Fitting an antibody to a charged face of an Aeromicrobium acetyltransferase domain

This site poses a problem of mixed chemistry. Arginines lie among acidic residues, interrupted by small patches of tyrosine, leucine and proline. A binder has to cover those patches while repaying the cost of stripping water from the nearby charges. The target is an N-acetyltransferase domain-containing protein from Aeromicrobium, and the binder is an antibody Fv. All structures and outcomes here are a model's predictions, unverified by measurement.

Target sequence: MAEIVTDRPADRRFELHVDGVLAGYVDYRVSGSEYALPHTRVLDQFGGRGLGTVLVVGALEQIAEQGGQVLPYCSFVPWVMRDRPDLAALVPEARRAEFGL

Starting binder: VH: DVQLQESGPSLVKPSQTLSLTCSVTGDSISKKAWSWIRKFPGNRLEYMGYVISPEFMEYNPSLKSRISITRDTSKNQYYLDLNSVTTEDTATYYCANYDLDYWGQGTLVTVSA VL: DIVLTQSPATLSVTPGNSVSLSCRASQSIEGLLHWYQQKSHESPRLLIKFASTRASGIPSRFSGSGSGTDFTLSINSVETEDFGMYFCQQERSPVLTFGGGTKLEIK

Predicted starting complex, target first:
């Protein structure tokens, strides 16, 4: 099973493909080095398999590799971050309380 | 449950700014993205854009020079401003969440001299 | 912009019969297509998400199929409450677009 998270800047989203089939995405808007993440989606036929966490972790790691920061305007990304302090650090320190971090 | 309700004028003169309010109940607007859509006479739907925060929004390129979508988290409201309207902007305007699965009732705005 | 072309523009049907509505995309949108119903004086109602998944509370007589560029909404045994407008919508692109609609009316 190949679970691949790919950045698609032209569509402003990170996409998860499972064996070449689109399974989910994280929408983003970026300004400078800050990524606003308003929406995370796993397609219903892929639900219940932990793929949302795979998608979000993959997206956040790619943002980190670019030196980016994250503003998680959705409930799922902060939920993932609470178990991953290394990824929660991508949220600017002054803004962490706003997102429950 | 999330509920959305549009409000604003039903009649706007050409060259003026169309300004609408969406009041949201059942959820905080600060946590999510929020959209405006319009439906022209003849049943053509057009996605207008969305707002996340004061720094982050996206507008349909066809409207980009005329549209502004803003929010006020203290009132739990977000707004549409459409500048320099013409009769071609006559439509029913809807507010909706980002996923387009919660819609307001819609408000008809007529642009007429 | 991704153009969605719906056909036919109007479809007349006797209640109890089945119909299929077409939505064709100008480029592949994979499975990122949704269907909405809008009755007179109502807001659009999500019927089918991601080409084939019924939204919550939608009767099983509604089904969707297709991938890539060609999509179909099927209504098995049309009921009187089903008459109205039907729109497809894509989210492959950040510039979301809707089809021109199909009016389903009583024959």
């Amino acid at each position: 099973m190949a679970e691949i998270v790919t950045d698609r800047p032209a569509d402003r989203r990170f996409e998860l493909h499972v064996d070449g089939v689109l399974a989910g995405y994280v929408d983003y808007r970026v300004s400078g080095s800050e990524y606003a993440l308003p929406h995370t989606r796993v397609l219903d036929q892929f639900g219940g398999r932990g793929l949302g966490t795979v998608l979000v972790v993959g997206a956040l790691e790619q943002i980190a590799e670019q030196g980016g920061q994250v503003l998680p305007y959705c409930s799922f990304v902060p939920w993932v971050m609470r178990d991953r302090p290394d990824l929660a650090a991508l949220v600017p320190e002054a803004r962490r309380a706003e997102f429950g971090l | 449950d999330v509920q959305l309700q549009e409000s604003g004028p039903s009649l706007v003169k050409p060259s003026q700014t169309l300004s609408l309010t969406c009041s949201v109940t059942g959820d905080s607007i600060s946590k999510k993205a929020w959209s405006w859509i319009r439906k022209f006479p003849g049943n053509r739907l057009e996605y207008m854009g969305y707002v996340i925060s004061p720094e982050f929004m996206e507008y349909n390129p066809s409207l980009k020079s005329r549209i502004s979508i803003t929010r006020d988290t203290s009132k739990n409201q977000y707004y549409l401003d459409l500048n320099s309207v013409t009769t071609e902007d006559t439509a029913t305007y809807y507010c909706a969440n980002y996923d387009l699965d919660y819609w307001g009732q819609g408000t008809l705005v007529t642009v007429s001299a | 912009d991704i153009v969605l072309t719906q056909s036919p523009a109007t479809l007349s049907v006797t209640p109890g019969n089945s119909v299929s509505l077409s939505c064709r995309a100008s480029q592949s949108i994979e499975g990122l297509l949704h269907w909405y119903q809008q009755k007179s004086h109502e807001s659009p109602r999500l019927l089918i998400k991601f080409a084939s998944t019924r939204a919550s509370g939608i009767p099983s007589r509604f089904s969707g199929s297709g991938s890539g560029t060609d999509f179909t909404l099927s209504i098995n045994s049309v009921e009187t409450e089903d008459f109205g407008m039907y729109f497809c919508q894509q989210e492959r692109s950040p510039v979301l677009t809707f089809g021109g609609g199909t009016k389903l009316e009583i024959k």

H: and L: mark the binder's heavy and light chains, each numbered sequentially, and residues without a prefix belong to the target. Every mutant is made from, and compared with, the best design so far, called the reference.

1. L:P94Q has a predicted effect on binding that is neutral. The CDR-L3 proline rests against D11 and R12, whereas glutamine hydrogen-bonds to their backbone and reaches D27. The new bonds may only just repay the cost of desolvating and ordering a flexible side chain. The starting design remains the reference.

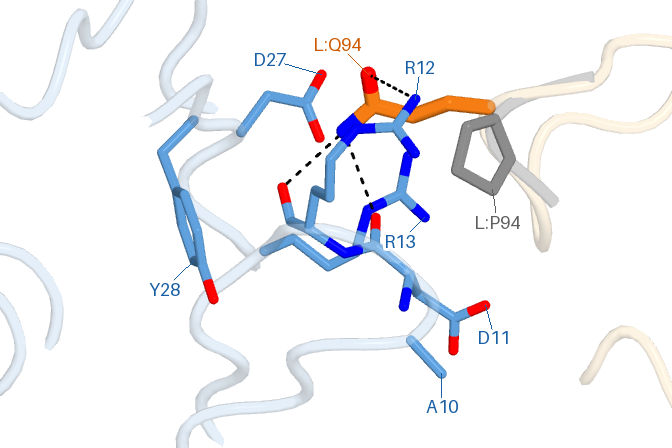
L:P94Q near D11, R12 and D27, with the old side chain in gray, the new one in orange and target residues in blue. Each close-up shows one of several predicted models, with close polar atoms joined by dashes; some don't hold up in repeat predictions, and the text doesn't count them.

2. The binder bearing H:S53L, L:F50W and L:R92S is predicted to engage the target far less tightly than the reference. In the reference, H:S53 touches Y73, L:F50 lies against R41 and L43, and L:R92 forms salt bridges with D11 and E15. The mutant cannot be placed reliably on the target. Crowding or lost charge pairing could be responsible, but the substitutions cannot be judged separately. None is kept.

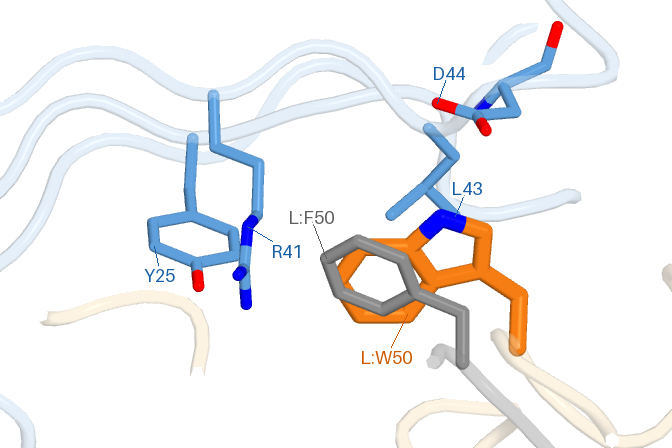
L:F50W beside R41, L43 and D44.

3. When you put H:K31F, H:D99H and L:R92N into the binder, predicted affinity holds. Position H:31 stays at the fringe, while H:H99 touches R41 without the aspartate's salt bridge or its hydrogen bond to H39. H:Y50 now bonds to H39. L:N92 gives up the salt bridges to D11 and E15, but hydrogen-bonds to R13 and no longer sets a positive charge beside R8 and R13. Gains and losses plausibly cancel, and the reference stands.

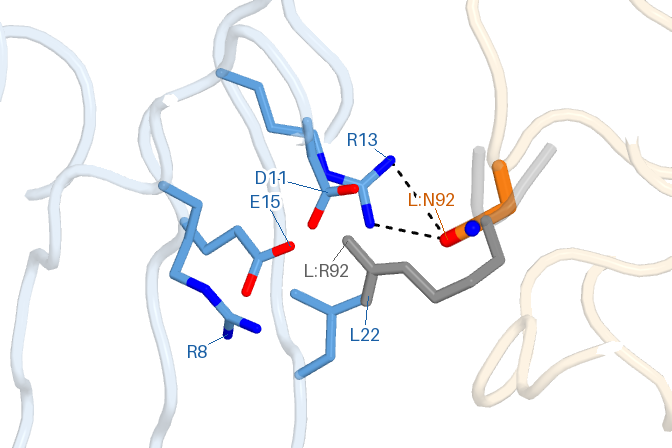
L:R92N among R8, D11, R13 and E15.

4. The H:A33V mutant is expected to bind on par with the reference. The CDR-H1 alanine only grazes P38, and the larger valine makes proper nonpolar contact with it. Elsewhere, H:S53 gains a hydrogen bond to Y73 and L:E91 a salt bridge to R41. These additions bring no clear advantage, so alanine stays.

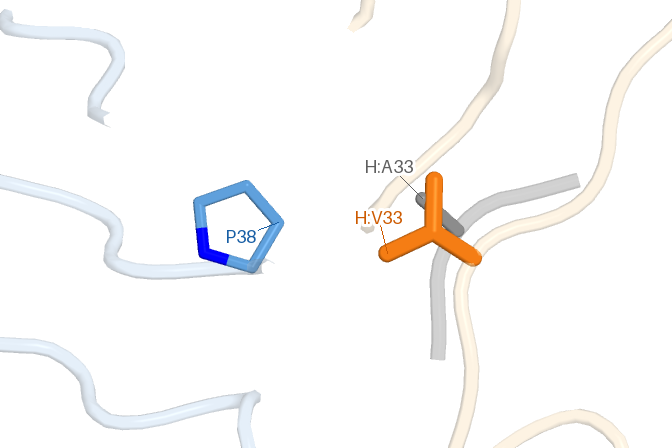
H:A33V next to P38.

5. H:I52L, H:E58D and L:E30Y together are predicted to be unfavorable for binding. Leucine keeps the isoleucine's contacts with P38 and Y73, aspartate keeps the salt bridges to R12 and R29, and tyrosine settles against H17 and L22, which the glutamate only brushed. The contacts do not explain the decline, a reminder that keeping the same partners need not mean keeping the same fit. The set is dropped.

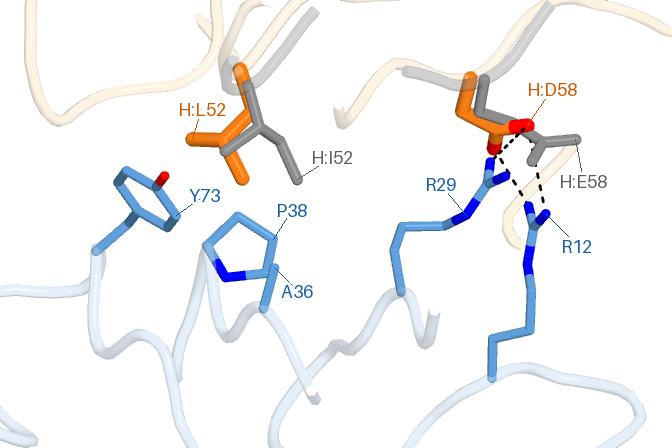
H:I52L and H:E58D with R12, R29, P38 and Y73.

6. The binder bearing L:F50R is predicted to engage the target less tightly than the reference. Like the CDR-L2 phenylalanine, arginine lies against R41 and L43. It also forms a salt bridge with D44, but L:K49 loses its own bridge to that residue, and the new charge sits close to R41. An uncharged ring probably suits this spot better because it covers both L43 and R41 without repulsion. Phenylalanine is retained.

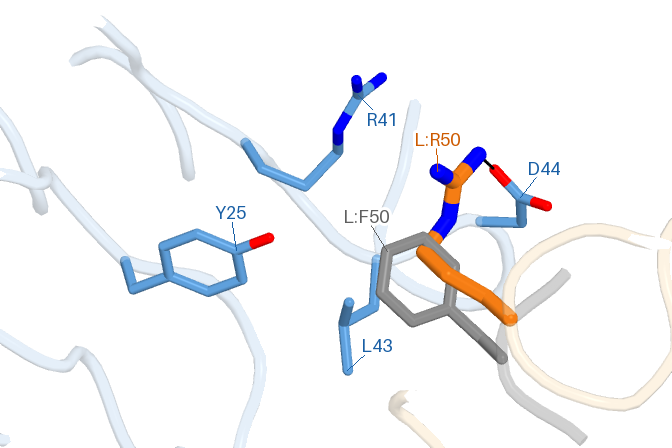
L:F50R beside R41, L43 and D44.

7. When you put H:I52W, H:Y98W and L:P94R into the binder, predicted affinity falls. H:W52 still contacts P38 and Y73, although its neighbor H:S53 loses Y73. H:W98 hydrogen-bonds to H39 but loses the tyrosine's bond to D27. L:R94 pairs with D27 and bonds to the backbone of R12 and Y28, while bringing positive charge near R12. Bulk or repulsion may outweigh the gains, and all three are discarded.

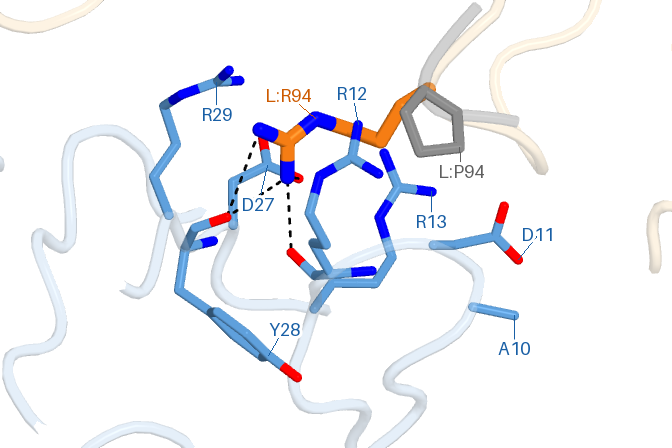
L:P94R near R12, D27 and Y28.

8. The H:Y98K mutant is expected to bind more strongly than the reference. The CDR-H3 tyrosine hydrogen-bonds to D27 and lies against H39, and lysine keeps only the H39 contact. Over in CDR-H2, H:E55 gains a hydrogen bond to Y73 and a salt bridge to R95, while H:F56 leaves S31 and L71. The local contacts do not explain the improvement, since the lysine shows no salt bridge to D27, but the slimmer side chain may let the binder seat differently. This mutant becomes the reference.

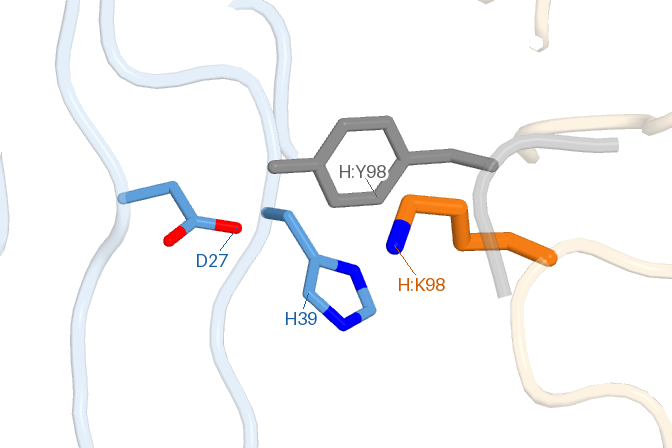
H:Y98K beside D27 and H39.

9. H:F56R, H:D99G and L:E91G together are predicted to be highly unfavorable for binding. In the reference, H:F56 covers R29, A36, P38 and Y73, and both acidic residues pair with R41. The mutant has no dependable docked position. Removing an aromatic contact along with the charges that complement R41 is a likely cause, though their shares are unknown. The reference is unchanged.

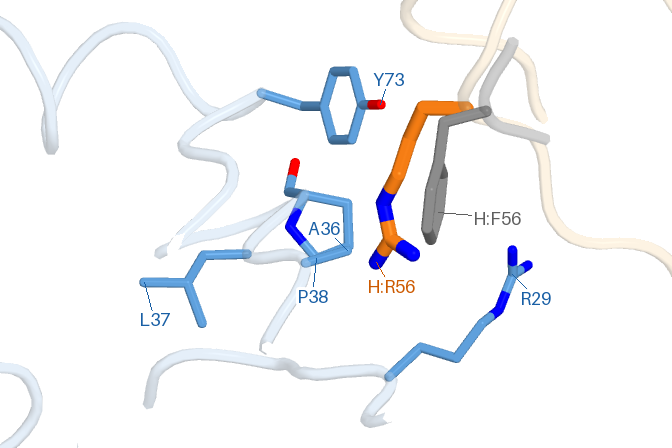
H:F56R near R29, A36, P38 and Y73, with the mutant laid onto the reference pose.

10. The binder bearing H:E58I, H:D99V and L:L32Y is predicted to engage the target far less tightly than the reference. Nonpolar side chains replace the carboxylates that pair with R29 and R41, and a larger ring replaces the leucine nestled against L22, Y25 and L43. The model finds no convincing arrangement for the complex. Unpartnered arginines, crowding or both could account for this, and nothing is carried forward.

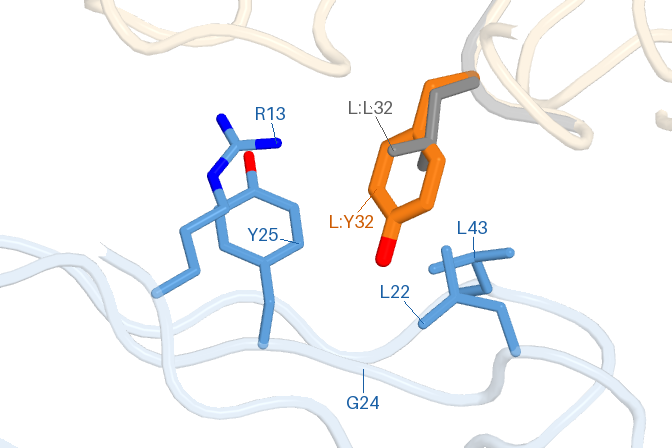
L:L32Y near L22, Y25 and L43, with the mutant laid onto the reference pose.

11. When you put H:F56D into the binder, predicted affinity falls sharply. The phenylalanine spans A36, P38, Y73 and R29, and with aspartate there the binder's placement becomes uncertain. An acid might look like a partner for R29, but it is short, costly to desolvate and poorly suited to covering nonpolar surface. This single substitution points to the ring as an anchor, and it stays.

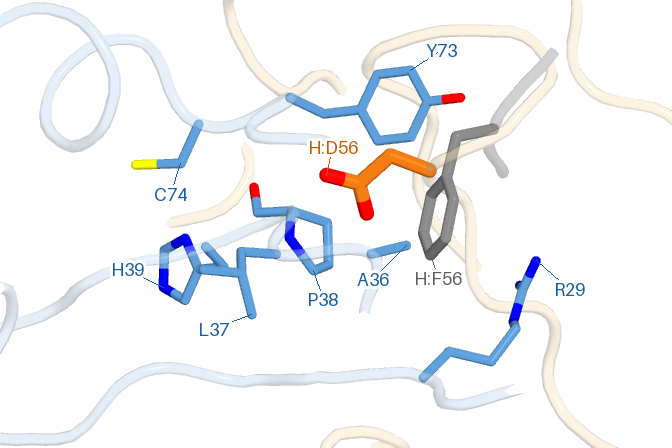
H:F56D near R29, A36, P38 and Y73, with the mutant laid onto the reference pose.

12. The mutant with H:I52E, H:E55T and H:D99R is expected to bind much more weakly than the reference. H:E52 keeps Y73 but loses P38. H:T55 only skims Y73 and lacks the salt bridge to R95. H:R99 loses the hydrogen bond to H39 and turns attraction to R41 into like-charge proximity. Each change is a plausible liability, none is isolated, and the set is dropped.

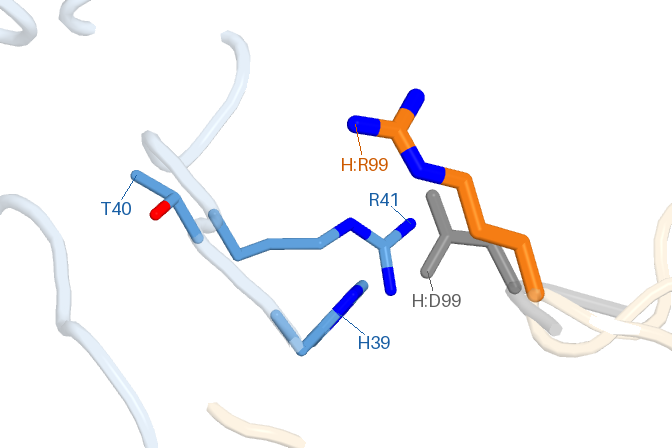
H:D99R beside H39 and R41.

13. H:E55D has a predicted effect on binding that is neutral. Aspartate reproduces the glutamate's hydrogen bond to Y73 and salt bridge to R95, as well as its closeness to the negative E98. This position apparently tolerates a carboxylate on either length of side chain. With nothing gained, glutamate remains.

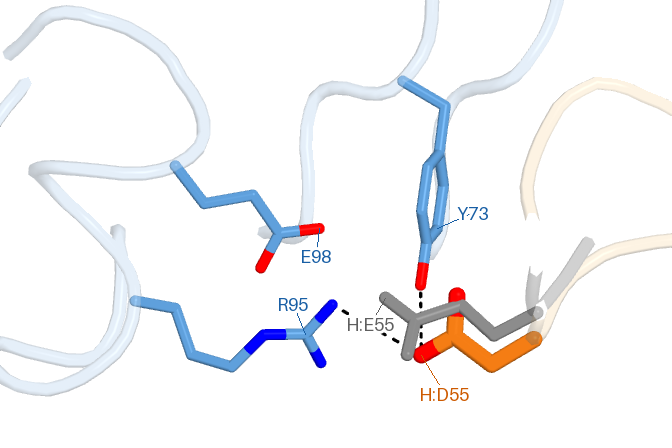
H:E55D with Y73, R95 and E98.

14. The binder bearing H:K31G, L:G31P and L:P94Q is predicted to engage the target more tightly than the reference. H:K31 only brushes S75 and E98, whereas glycine hydrogen-bonds to S75 through its backbone, perhaps because it can approach more closely. L:G31 has no steady contact, but proline meets L22, as L:E30 lets go of H17 and L22 and no longer lies near the like-charged E15. L:Q94 replaces a glancing contact with hydrogen bonds to the backbone of R12 and Y28. L:P94Q alone was neutral in the starting design, so the credit belongs to the combination, which becomes the reference.

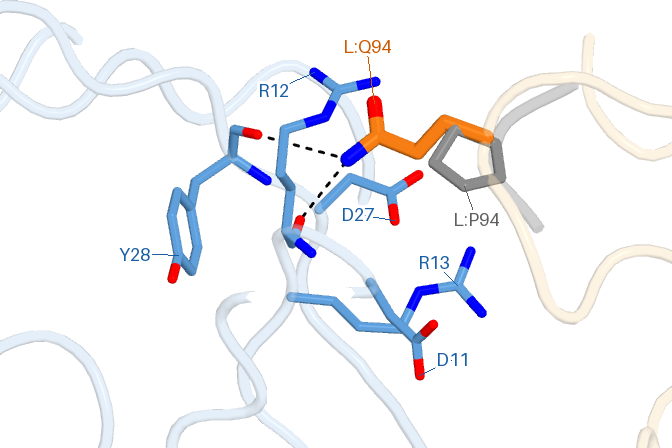
L:P94Q near R12, D27 and Y28.

15. When you put H:F56R into the binder, predicted affinity falls steeply. The binder adopts a different pose, in which the arginine pairs with D11 near R13, having left the phenylalanine's patch at R29, A36, P38 and Y73. The new salt bridge evidently does not compensate. With both aspartate and arginine faring poorly, the patch seems to need nonpolar cover more than either charge. H:F56 is kept.

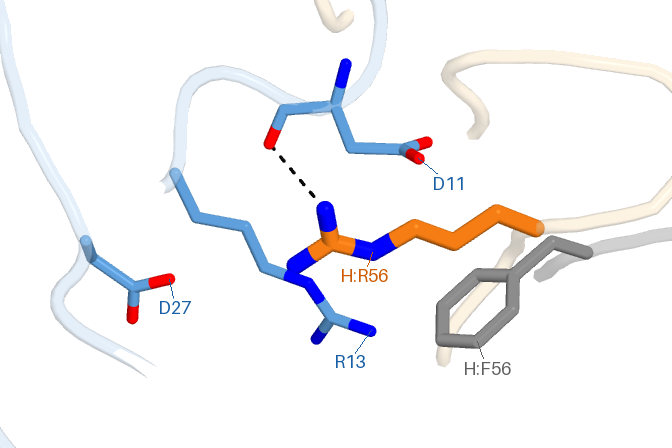
H:F56R near D11, R13 and D27, with the old binder laid onto the new pose.

16. The L:E91K mutant is expected to bind more weakly than the reference. The CDR-L3 glutamate hydrogen-bonds to Y25 and pairs with R41. Lysine retains only the backbone bond to R13 and places positive charge near R41, while L:Q94 loses its bond to Y28. New salt bridges from H:K98 to D27 and from H:D101 to R41 apparently fall short of offsetting the charge reversal. Glutamate stays.

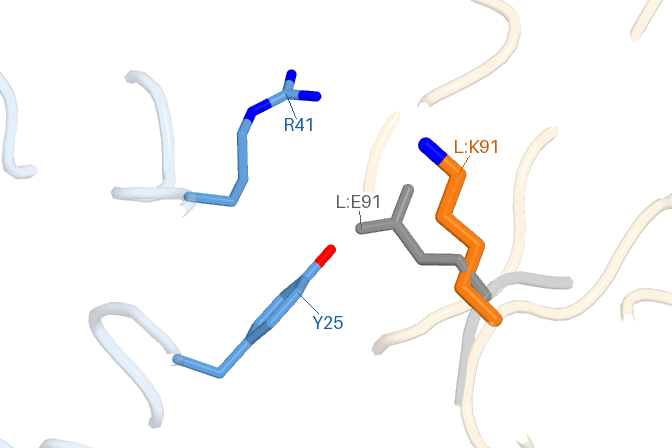
L:E91K beside Y25 and R41.

The best design overall is mutant 14, which carries H:K31G, H:Y98K, L:G31P and L:P94Q. It is predicted to bind far better than the starting design, with a confidently modelled interface.

Final binder: VH: DVQLQESGPSLVKPSQTLSLTCSVTGDSISGKAWSWIRKFPGNRLEYMGYVISPEFMEYNPSLKSRISITRDTSKNQYYLDLNSVTTEDTATYYCANKDLDYWGQGTLVTVSA VL: DIVLTQSPATLSVTPGNSVSLSCRASQSIEPLLHWYQQKSHESPRLLIKFASTRASGIPSRFSGSGSGTDFTLSINSVETEDFGMYFCQQERSQVLTFGGGTKLEIK

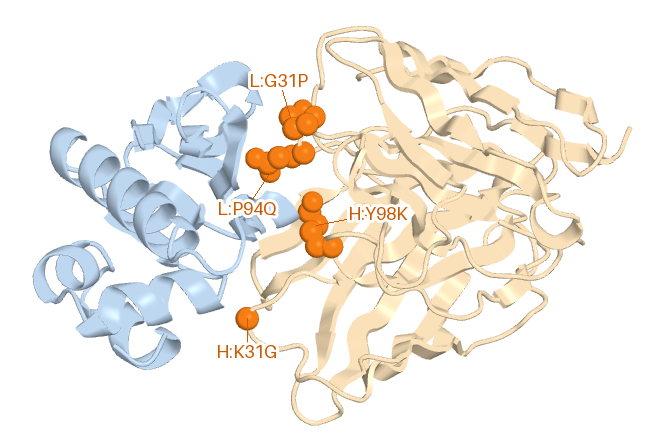
The final complex, with the target in pale blue, the binder in pale orange and side chains that differ from the start as orange spheres.

What does this target want from a binder? The predictions favor uncharged cover on its nonpolar patches. The clearest case is phenylalanine at H:56, which shares P38 and Y73 with H:I52, followed by phenylalanine at L:50 over R41 and L43. They also favor acids facing the arginines: glutamate at L:91 for R41 and Y25, and either glutamate or aspartate at H:55 for R95. H:E58 and H:D99 fit that pattern, although they were only changed in combinations, and one mutant lacking H:D99 holds level.

Around this core, the predictions favor lysine over tyrosine at H:98. As a set, they also favor glycine at H:31 for backbone contact with S75, proline at L:31 against L22, and glutamine at L:94 for bonding to the target's backbone. They argue against a charge of either sign at H:56 and against added positive charge beside R41, even when a new salt bridge appears in return.